# Antibody design review: a DUF4174 surface

The antibody Fv reviewed here covers a stretch of strands, helices and loops on a DUF4174 domain-containing protein from Flavobacteriia. On this surface, aromatic and aliphatic side chains lie among lysines and acidic residues. All structures are predicted, and every binding outcome is computed from them rather than measured.

Target: MRLLFFIVLVCNQVLFGQTMENHLWKNRVLLIFTEDKNSADYQQQISLLEKENNELKDRKLVVYSFTKTDFLFNFESTWRNSSELFTKFNPKKANFKIWLIGLDGGIKLAQTTNLSTEKLFAIIDGMPMRKREMSTKNN

Starting Fv: VH: QVQLVQSGAEVKKPGASVKVSCKAFGYTDTGYTTHWVRQAPGQGLEWVGWILLNDGETNYAQKFQGRVTMTRDTSISTAYMELSRLRSDDTAVYYCARYGEGGTRRSIWGQGTMVTVSS VL: DIQMTQSPSSVSASVGDRVTIACRASESVYKFLNWYQQRPGKAPQLLIYAASRLASGVPSRFSGSGSGTDFTLTINSLQPEDFATYYCQQSFGLTATFGGGTKLEIK

Folding the sequences together gives this model.
């Protein structure tokens, strides 16, 4: 029983890292780091994004929310245990931090304030691969 | 199509600072990171850090923390790297580079800037 | 910072040979691993990205493999233009550190 719990915990930590690599060349990734799930900044950010879910999907964007101890994929209801990425992507320990990761795994945006969907979409729509996606759909 | 053009060679004395510029030409997108990489004569590549042009966010290699400052001027599509308290072992070619520019099928490098530190 | 170790530091080989270069990361970088080719007096050029994907215009005799901490660049049927120095680079997270390089000399 105790060995099985240890194995499951270790596998969850490793699986999250593998999940991030699986997005390479498939999804753009928005990483949201918050010290408090109930903070005004975090709740407002999720509200802004959730209202535009179809526009996020059209841009192949997935959203991950992190605390020190857990994470949430997109707008699901269940948080999962993980601390792997919080320390790596919030080394300055900001109360609220956003990173945008492109298809290539490169950092495209970083800020400590709410990100409007207007700014988010303008940045993504300026990317060469996004312009190709839009051009292909219109042709 | 896209080019990175760097400022010219510099000769500095130990203890001085140097500021290298990297201007981008032919750009049509706004969301990307400019990396700085150096290479001492006969040596390997060494990552110095990056700056994100949109926000000015930076991250520096631990070795350069406290001596390097990266800035940008988005109105002229230019990134800067300043290295202070120069030592003779800072003698190197300094490159600016971009990879993963919305489709990482190639990297784009500046021509390099030779910085020579001698007494 | 994530440290990258390359081996060997140099290798001599003949045209037509198969050459393998190894790269090891101090912690997992998953598949966020690039390979660069640098000819004397030139800036580096991207060769392989995402551990195994060929950059634009790179001949199919180049291949990359690995994930996590251990990675390999393979050159099949070595050509005279392949003499250069090769670097691995991790791009996981907030850093982008290089390996020490491998100089390939053609006999």
């Amino acid at each position: 029983m105790r060995l099985l719990f240890f194995i499951v915990l270790v596998c969850n930590q490793v699986l999250f890292g593998q999940t991030m690599e699986n997005h390479l060349w498939k999804n753009r990734v928005l990483l949201i780091f918050t010290e408090d799930k109930n903070s005004a900044d975090y709740q407002q950010q999720i509200s802004l994004l959730e209202k535009e879910n179809n526009e996020l999907k059209d841009r192949k964007l997935v959203v991950y929310s992190f605390t020190k101890t857990d994470f949430l994929f997109n707008f699901e209801s269940t948080w999962r245990n993980s601390s792997e990425l919080f320390t790596k992507f919030n080394p300055k320990k900001a109360n609220f931090k956003i990173w945008l990761i492109g298809l290539d795994g490169g950092i495209k945006l970083a800020q400590t304030t709410n990100l409007s969907t207007e700014k988010l979409f303008a940045i993504i729509d300026g990317m060469p691969m996004r312009k190709r996606e839009m051009s292909t759909k219109n042709n | 199509q896209v080019q990175l053009v760097q400022s010219g060679a510099e000769v500095k004395k130990p203890g001085a600072s140097v500021k290298v510029s990297c201007k981008a030409f032919g750009y049509t997108d706004t969301g990307y990171t400019t990396h700085w990489v150096r290479q001492a004569p006969g040596q390997g590549l060494e990552w110095v850090g990056w700056i994100l042009l949109n926000d000015g966010e930076t991250n520096y290699a631990q070795k350069f923390q406290g001596r390097v400052t990266m800035t940008r001027d988005t109105s002229i599509s230019t990134a800067y790297m300043e290295l202070s308290r120069l030592r003779s072992d800072d003698t190197a070619v300094y490159y600016c580079a971009r990879y993963g520019e919305g489709g990482t099928r190639r990297s784009i490098w500046g021509q390099g800037t030779m910085v020579t530190v001698s007494s | 910072d994530i440290q990258m170790t390359q081996s060997p530091s140099s290798v001599s080989a003949s045209v037509g040979d198969r050459v393998t270069i190894a790269c090891r990361a101090s912690e997992s970088v998953y598949k966020f691993l690039n390979w660069y080719q640098q000819r004397p007096g030139k800036a580096p050029q991207l060769l392989i990205y995402a551990a195994s994907r060929l950059a634009s215009g790179v001949p199919s005799r180049f291949s990359g493999s690995g994930s996590g901490t251990d990675f390999t660049l393979t050159i099949n049927s070595l050509q005279p233009e392949d003499f250069a120095t090769y670097y691995c680079q991790q791009s996981f997270g907030l850093t982008a550190t290089f390996g020490g390089g491998t100089k390939l000399e053609i006999k």

Numbering runs sequentially along each chain. Each design is built on and compared with the reference, the best sequence so far, which at first is the starting Fv.

## CDR-H1, CDR-H2 and the light-chain loops

Design 1 combines heavy-chain D29L/T33F with light-chain Y30Q and is predicted to diminish binding sharply. In the reference, heavy-chain Asp29 rests against target Gly126, and heavy-chain Thr33 grazes target Ile107. Light-chain Tyr30 covers target Gly17, Gln18 and Glu21 and hydrogen-bonds to Glu84. Losing that ring or crowding target Ile107 could be costly, but the new complex cannot be placed reliably, and no swap can be singled out.

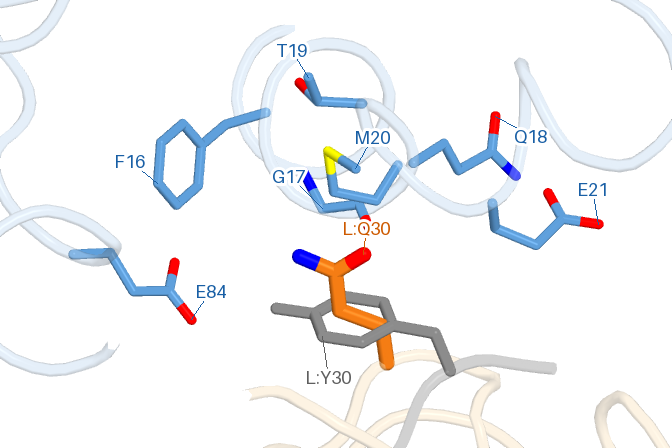
Light-chain Y30Q near target Gly17, Gln18, Glu21 and Glu84, with the old side chain gray, the new one orange and target residues blue. In every panel, a dashed line is a polar contact in that particular model; the discussion ignores those that don't recur across predictions.

Design 2, heavy-chain L52I with light-chain F32Y, is predicted to diminish binding. Heavy-chain Leu52 lies along the target strand region from Ile107 to Ala110, while isoleucine, which branches nearer the backbone, loses target Lys108. Light-chain Tyr32 keeps target Leu24 and hydrogen-bonds to the Met20 backbone, but gives up phenylalanine's packing against Met20 and Glu21. Poorer fit at either site may outweigh the added bond.

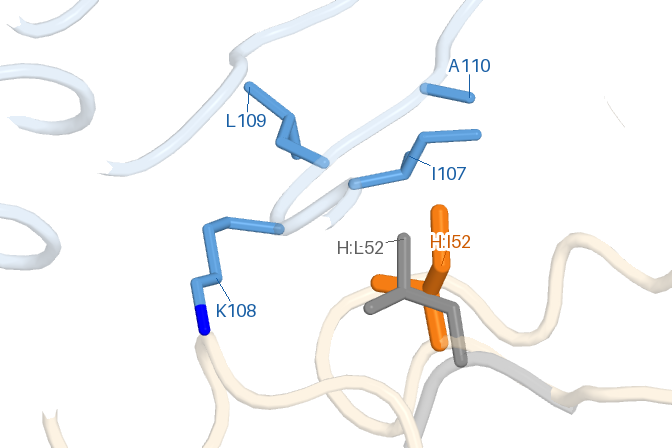
Heavy-chain L52I beside target Ile107, Lys108, Leu109 and Ala110.

Pairing heavy-chain L52I with light-chain A50M in design 3 is predicted to diminish binding greatly. Light-chain Ala50 already meets target Leu24, so methionine may lack room. With no dependable structure and a second swap present, this remains a guess.

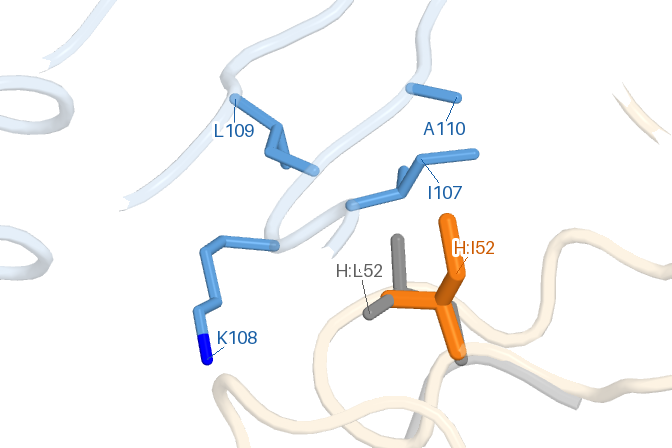
Heavy-chain L52I and the target segment from Ile107 to Ala110.

Design 4 carries only heavy-chain E57R, which is predicted to diminish binding severely. The original glutamate forms a salt bridge with target Lys97 and touches Trp99 and Ala110. No trustworthy pose emerges for arginine, but the likely cause is that charge reversal turns attraction to the lysine into repulsion.

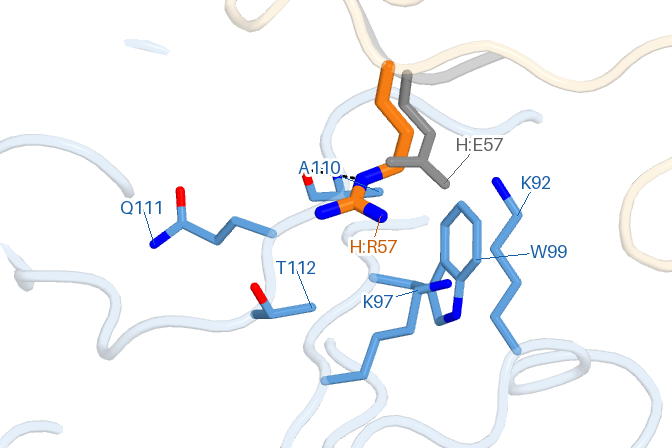
Heavy-chain E57R among target Lys92, Lys97, Trp99 and Ala110.

In design 5, heavy-chain D55S is predicted to boost binding. Aspartate hydrogen-bonds to the target Ala110 backbone and pairs with Lys119, whereas serine only brushes Ala110. Those lost contacts do not explain the gain; perhaps stripping water from the carboxylate costs more than its bonds repay. This design becomes the reference.

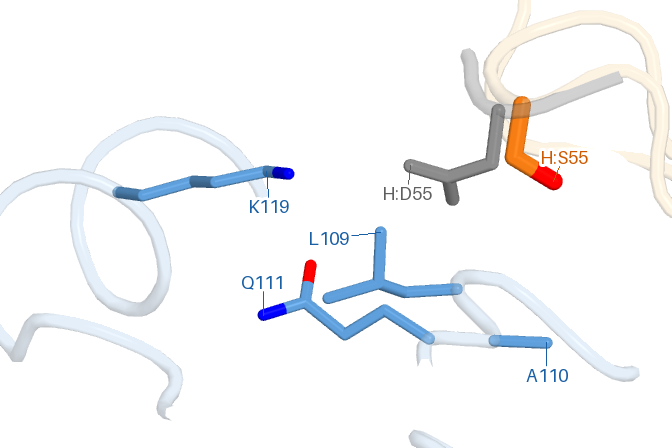
Heavy-chain D55S near target Ala110 and Lys119.

## The light-chain footprint and neighboring heavy-chain loops

Design 6 joins heavy-chain G31W to light-chain Y30K and is predicted to diminish binding. Despite its size, the tryptophan only skims target Ile107 and Lys108, as glycine does. The lysine forms a salt bridge with target Glu84 but loses tyrosine's contact with Gly17 and Glu21. Light-chain Lys31 also loses a backbone hydrogen bond to target Glu21, while light-chain Arg53 gains one to the target Leu24 backbone. A charge pair may be a poor substitute for the ring, though the tryptophan could also contribute.

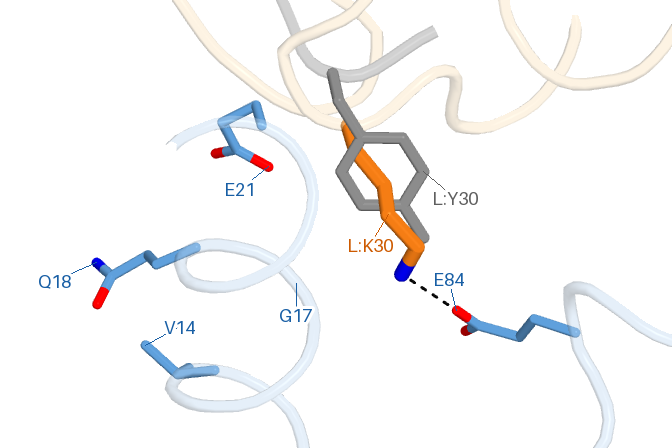
Light-chain Y30K with target Gly17, Glu21 and Glu84.

Heavy-chain G103M with light-chain Y30L, design 7, is predicted to diminish binding. Glycine lightly touches target Trp25 and Met129, while methionine finds no lasting partner. Leucine retains target Glu21 but loses Gly17 and cannot hydrogen-bond to Glu84, and light-chain Phe32 slips off target Glu21. Heavy-chain Glu101 gains contacts with target Leu103, Asp104 and Met127, apparently too little to compensate.

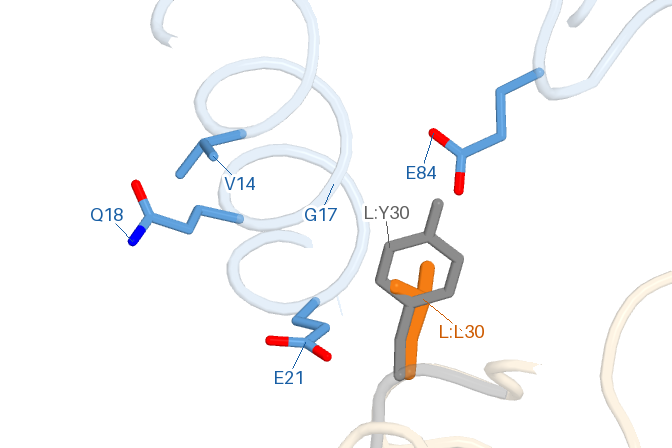
Light-chain Y30L facing target Gly17, Glu21 and Glu84.

Design 8, heavy-chain R105V plus light-chain L94N, is predicted to diminish binding steeply. Valine, like the arginine it replaces, sits against target Trp25. Light-chain Leu94 occupies a hydrophobic patch of target Phe89, Pro91 and Trp99, of which asparagine keeps only Trp99. A polar amide in this greasy patch is the more evident suspect, although neither swap is tested alone.

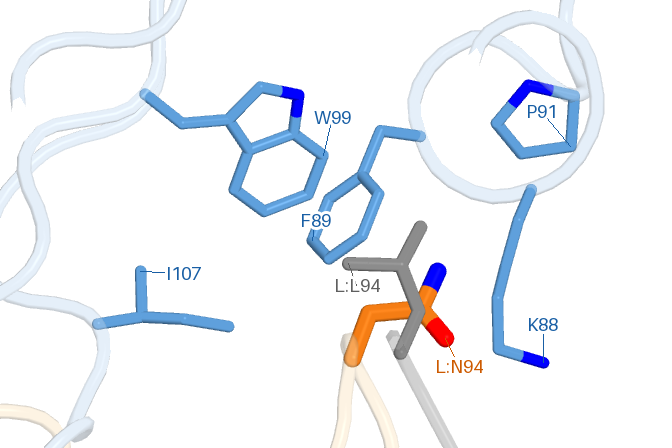
Light-chain L94N beside target Phe89, Pro91 and Trp99.

## The heavy chain along the target strand

The single swap of design 9, heavy-chain N54A, is predicted to diminish binding. Asparagine hydrogen-bonds to the backbone of target Lys108, and alanine makes no stable contact. Heavy-chain Glu101 picks up target Met127 and Met129, but the lost bond seems to matter more.

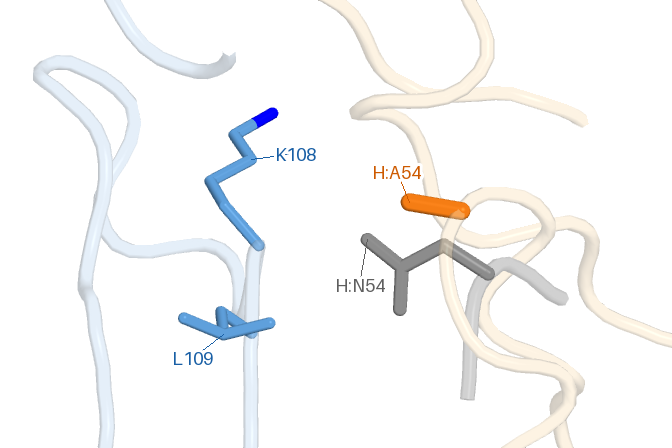
Heavy-chain N54A next to target Lys108 and Leu109.

Design 10 introduces heavy-chain G31Q/L52I and is predicted to diminish binding. Glutamine loses even glycine's faint touch on target Ile107 and Lys108, and isoleucine again misses Lys108. Elsewhere, heavy-chain Tyr32, Tyr99 and Glu101 engage target Ile123, Lys108 and Arg28, respectively. These additions seem not to make up for a looser fit at the swapped positions.

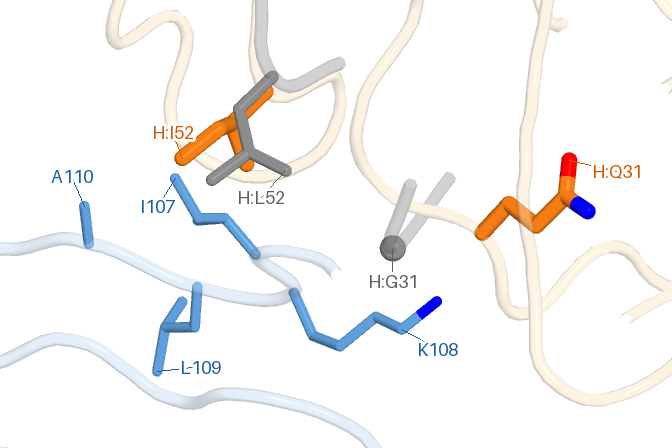
Heavy-chain G31Q/L52I along target Ile107 to Ala110.

## CDR-H3 and the surrounding loops

In design 11, heavy-chain Y99R/G100V/G103P is predicted to boost binding. Arginine, like tyrosine, only grazes target Asp104, and valine has no persistent contact. Proline settles against target Arg132, while heavy-chain Glu101 gains packing with target Asp104 and Met129. Replacing flexible glycines may stiffen the loop in a useful shape, and arginine may suit the nearby acid, but the credit belongs to the set. All three swaps enter the reference.

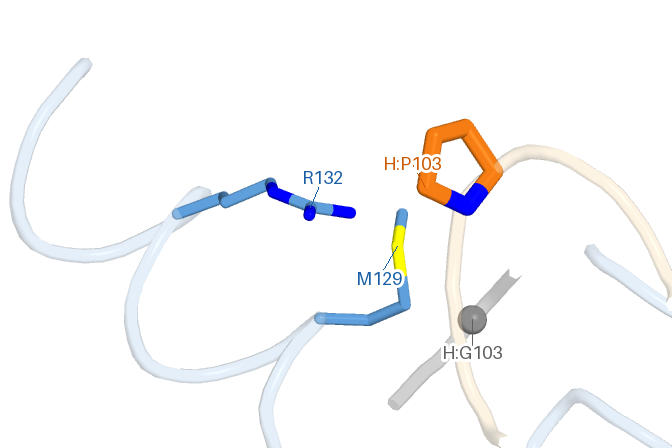
Heavy-chain G103P near target Met129 and Arg132, with the old binder laid onto the new pose.

Design 12 combines heavy-chain L52F with light-chain F32W and is predicted to diminish binding drastically. Both swaps enlarge residues already in close contact: the leucine with target Ile107 to Ala110, and the phenylalanine with target Met20, Glu21 and Leu24. Crowding is plausible at either site, but the modelled complex is too uncertain to show it.

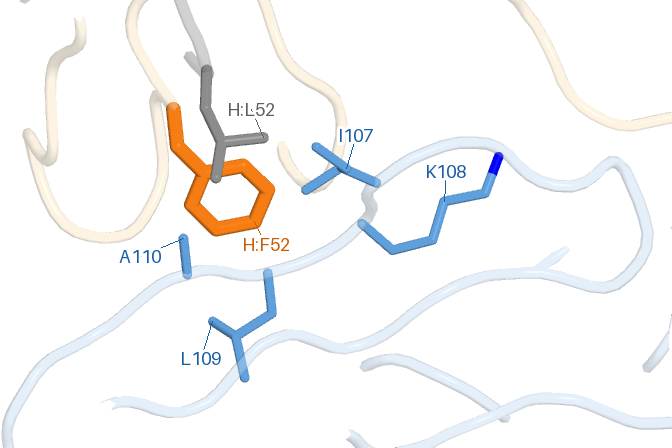
Heavy-chain L52F with target Ile107, Lys108, Leu109 and Ala110.

Heavy-chain G31A/R106L, design 13, is predicted to boost binding. Alanine's methyl group rests on target Lys108, a contact that glycine, tryptophan and glutamine make weakly or not at all, which suggests that a short side chain fits best. Neither residue at heavy-chain position 106 steadily touches the target, so any contribution there is probably indirect. Both swaps carry forward into the reference.

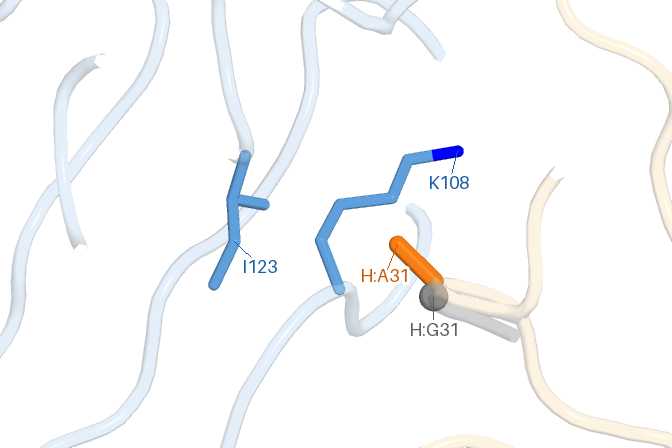
Heavy-chain G31A near target Lys108 and Ile123.

Design 14, with heavy-chain T28S/N54A/S107W, is predicted to diminish binding. Heavy-chain positions 28 and 107 have no consistent target contact before or after. Alanine again removes the hydrogen bond to the target Lys108 backbone, the likeliest cause given design 9.

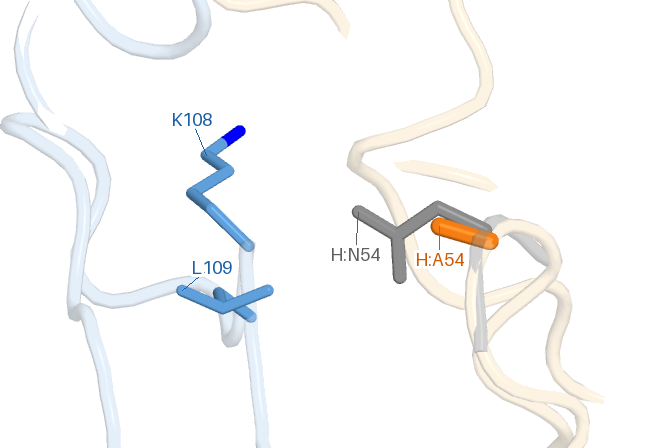
Heavy-chain N54A alongside target Lys108 and Leu109.

## The whole interface

Design 13 is the best overall. Its accumulated swaps, heavy-chain G31A/D55S/Y99R/G100V/G103P/R106L, are predicted to boost binding greatly over the starting Fv, with the light chain unchanged.

Final Fv: VH: QVQLVQSGAEVKKPGASVKVSCKAFGYTDTAYTTHWVRQAPGQGLEWVGWILLNSGETNYAQKFQGRVTMTRDTSISTAYMELSRLRSDDTAVYYCARRVEGPTRLSIWGQGTMVTVSS VL: DIQMTQSPSSVSASVGDRVTIACRASESVYKFLNWYQQRPGKAPQLLIYAASRLASGVPSRFSGSGSGTDFTLTINSLQPEDFATYYCQQSFGLTATFGGGTKLEIK

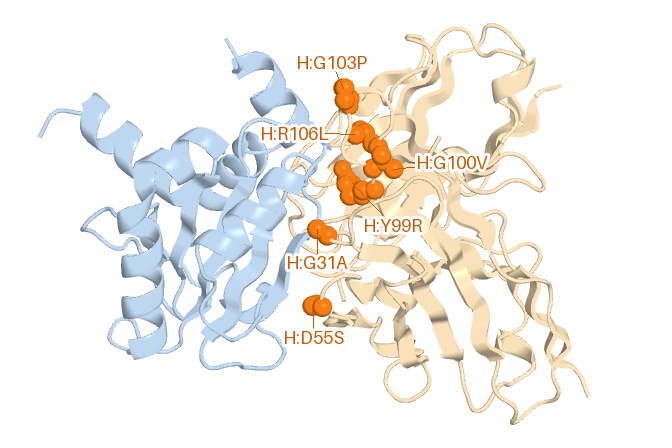
The final complex, with the target pale blue, the binder pale orange and side chains that differ from the start as orange spheres.

Along the target strands, the predictions favor close fit: heavy-chain Trp50 against target Trp99 and Ile107, heavy-chain Leu52 along target Ile107 to Ala110, and heavy-chain Asn54 bonded to the target Lys108 backbone. They favor an acid at heavy-chain position 57, facing target Lys92 and Lys97, and small neutral residues at heavy-chain positions 55 and, less certainly, 31. Heavy-chain Arg99, Val100 and Pro103 are favored as a set, in a loop that reaches target Asp104, Met129 and Arg132.

On the light chain, the predictions favor Tyr30, whose ring and hydroxyl span target Gly17, Glu21 and Glu84, along with Phe32 against target Met20 and Glu21, and hydrophobic Leu94 in the patch around target Phe89.

The clearest swaps to avoid are charge reversal at heavy-chain position 57 and loss of the amide at 54. On the weaker evidence of combined swaps, the predictions also disfavor reshaping heavy-chain Leu52, enlarging light-chain Phe32 or Ala50, replacing light-chain Tyr30, and making light-chain Leu94 polar.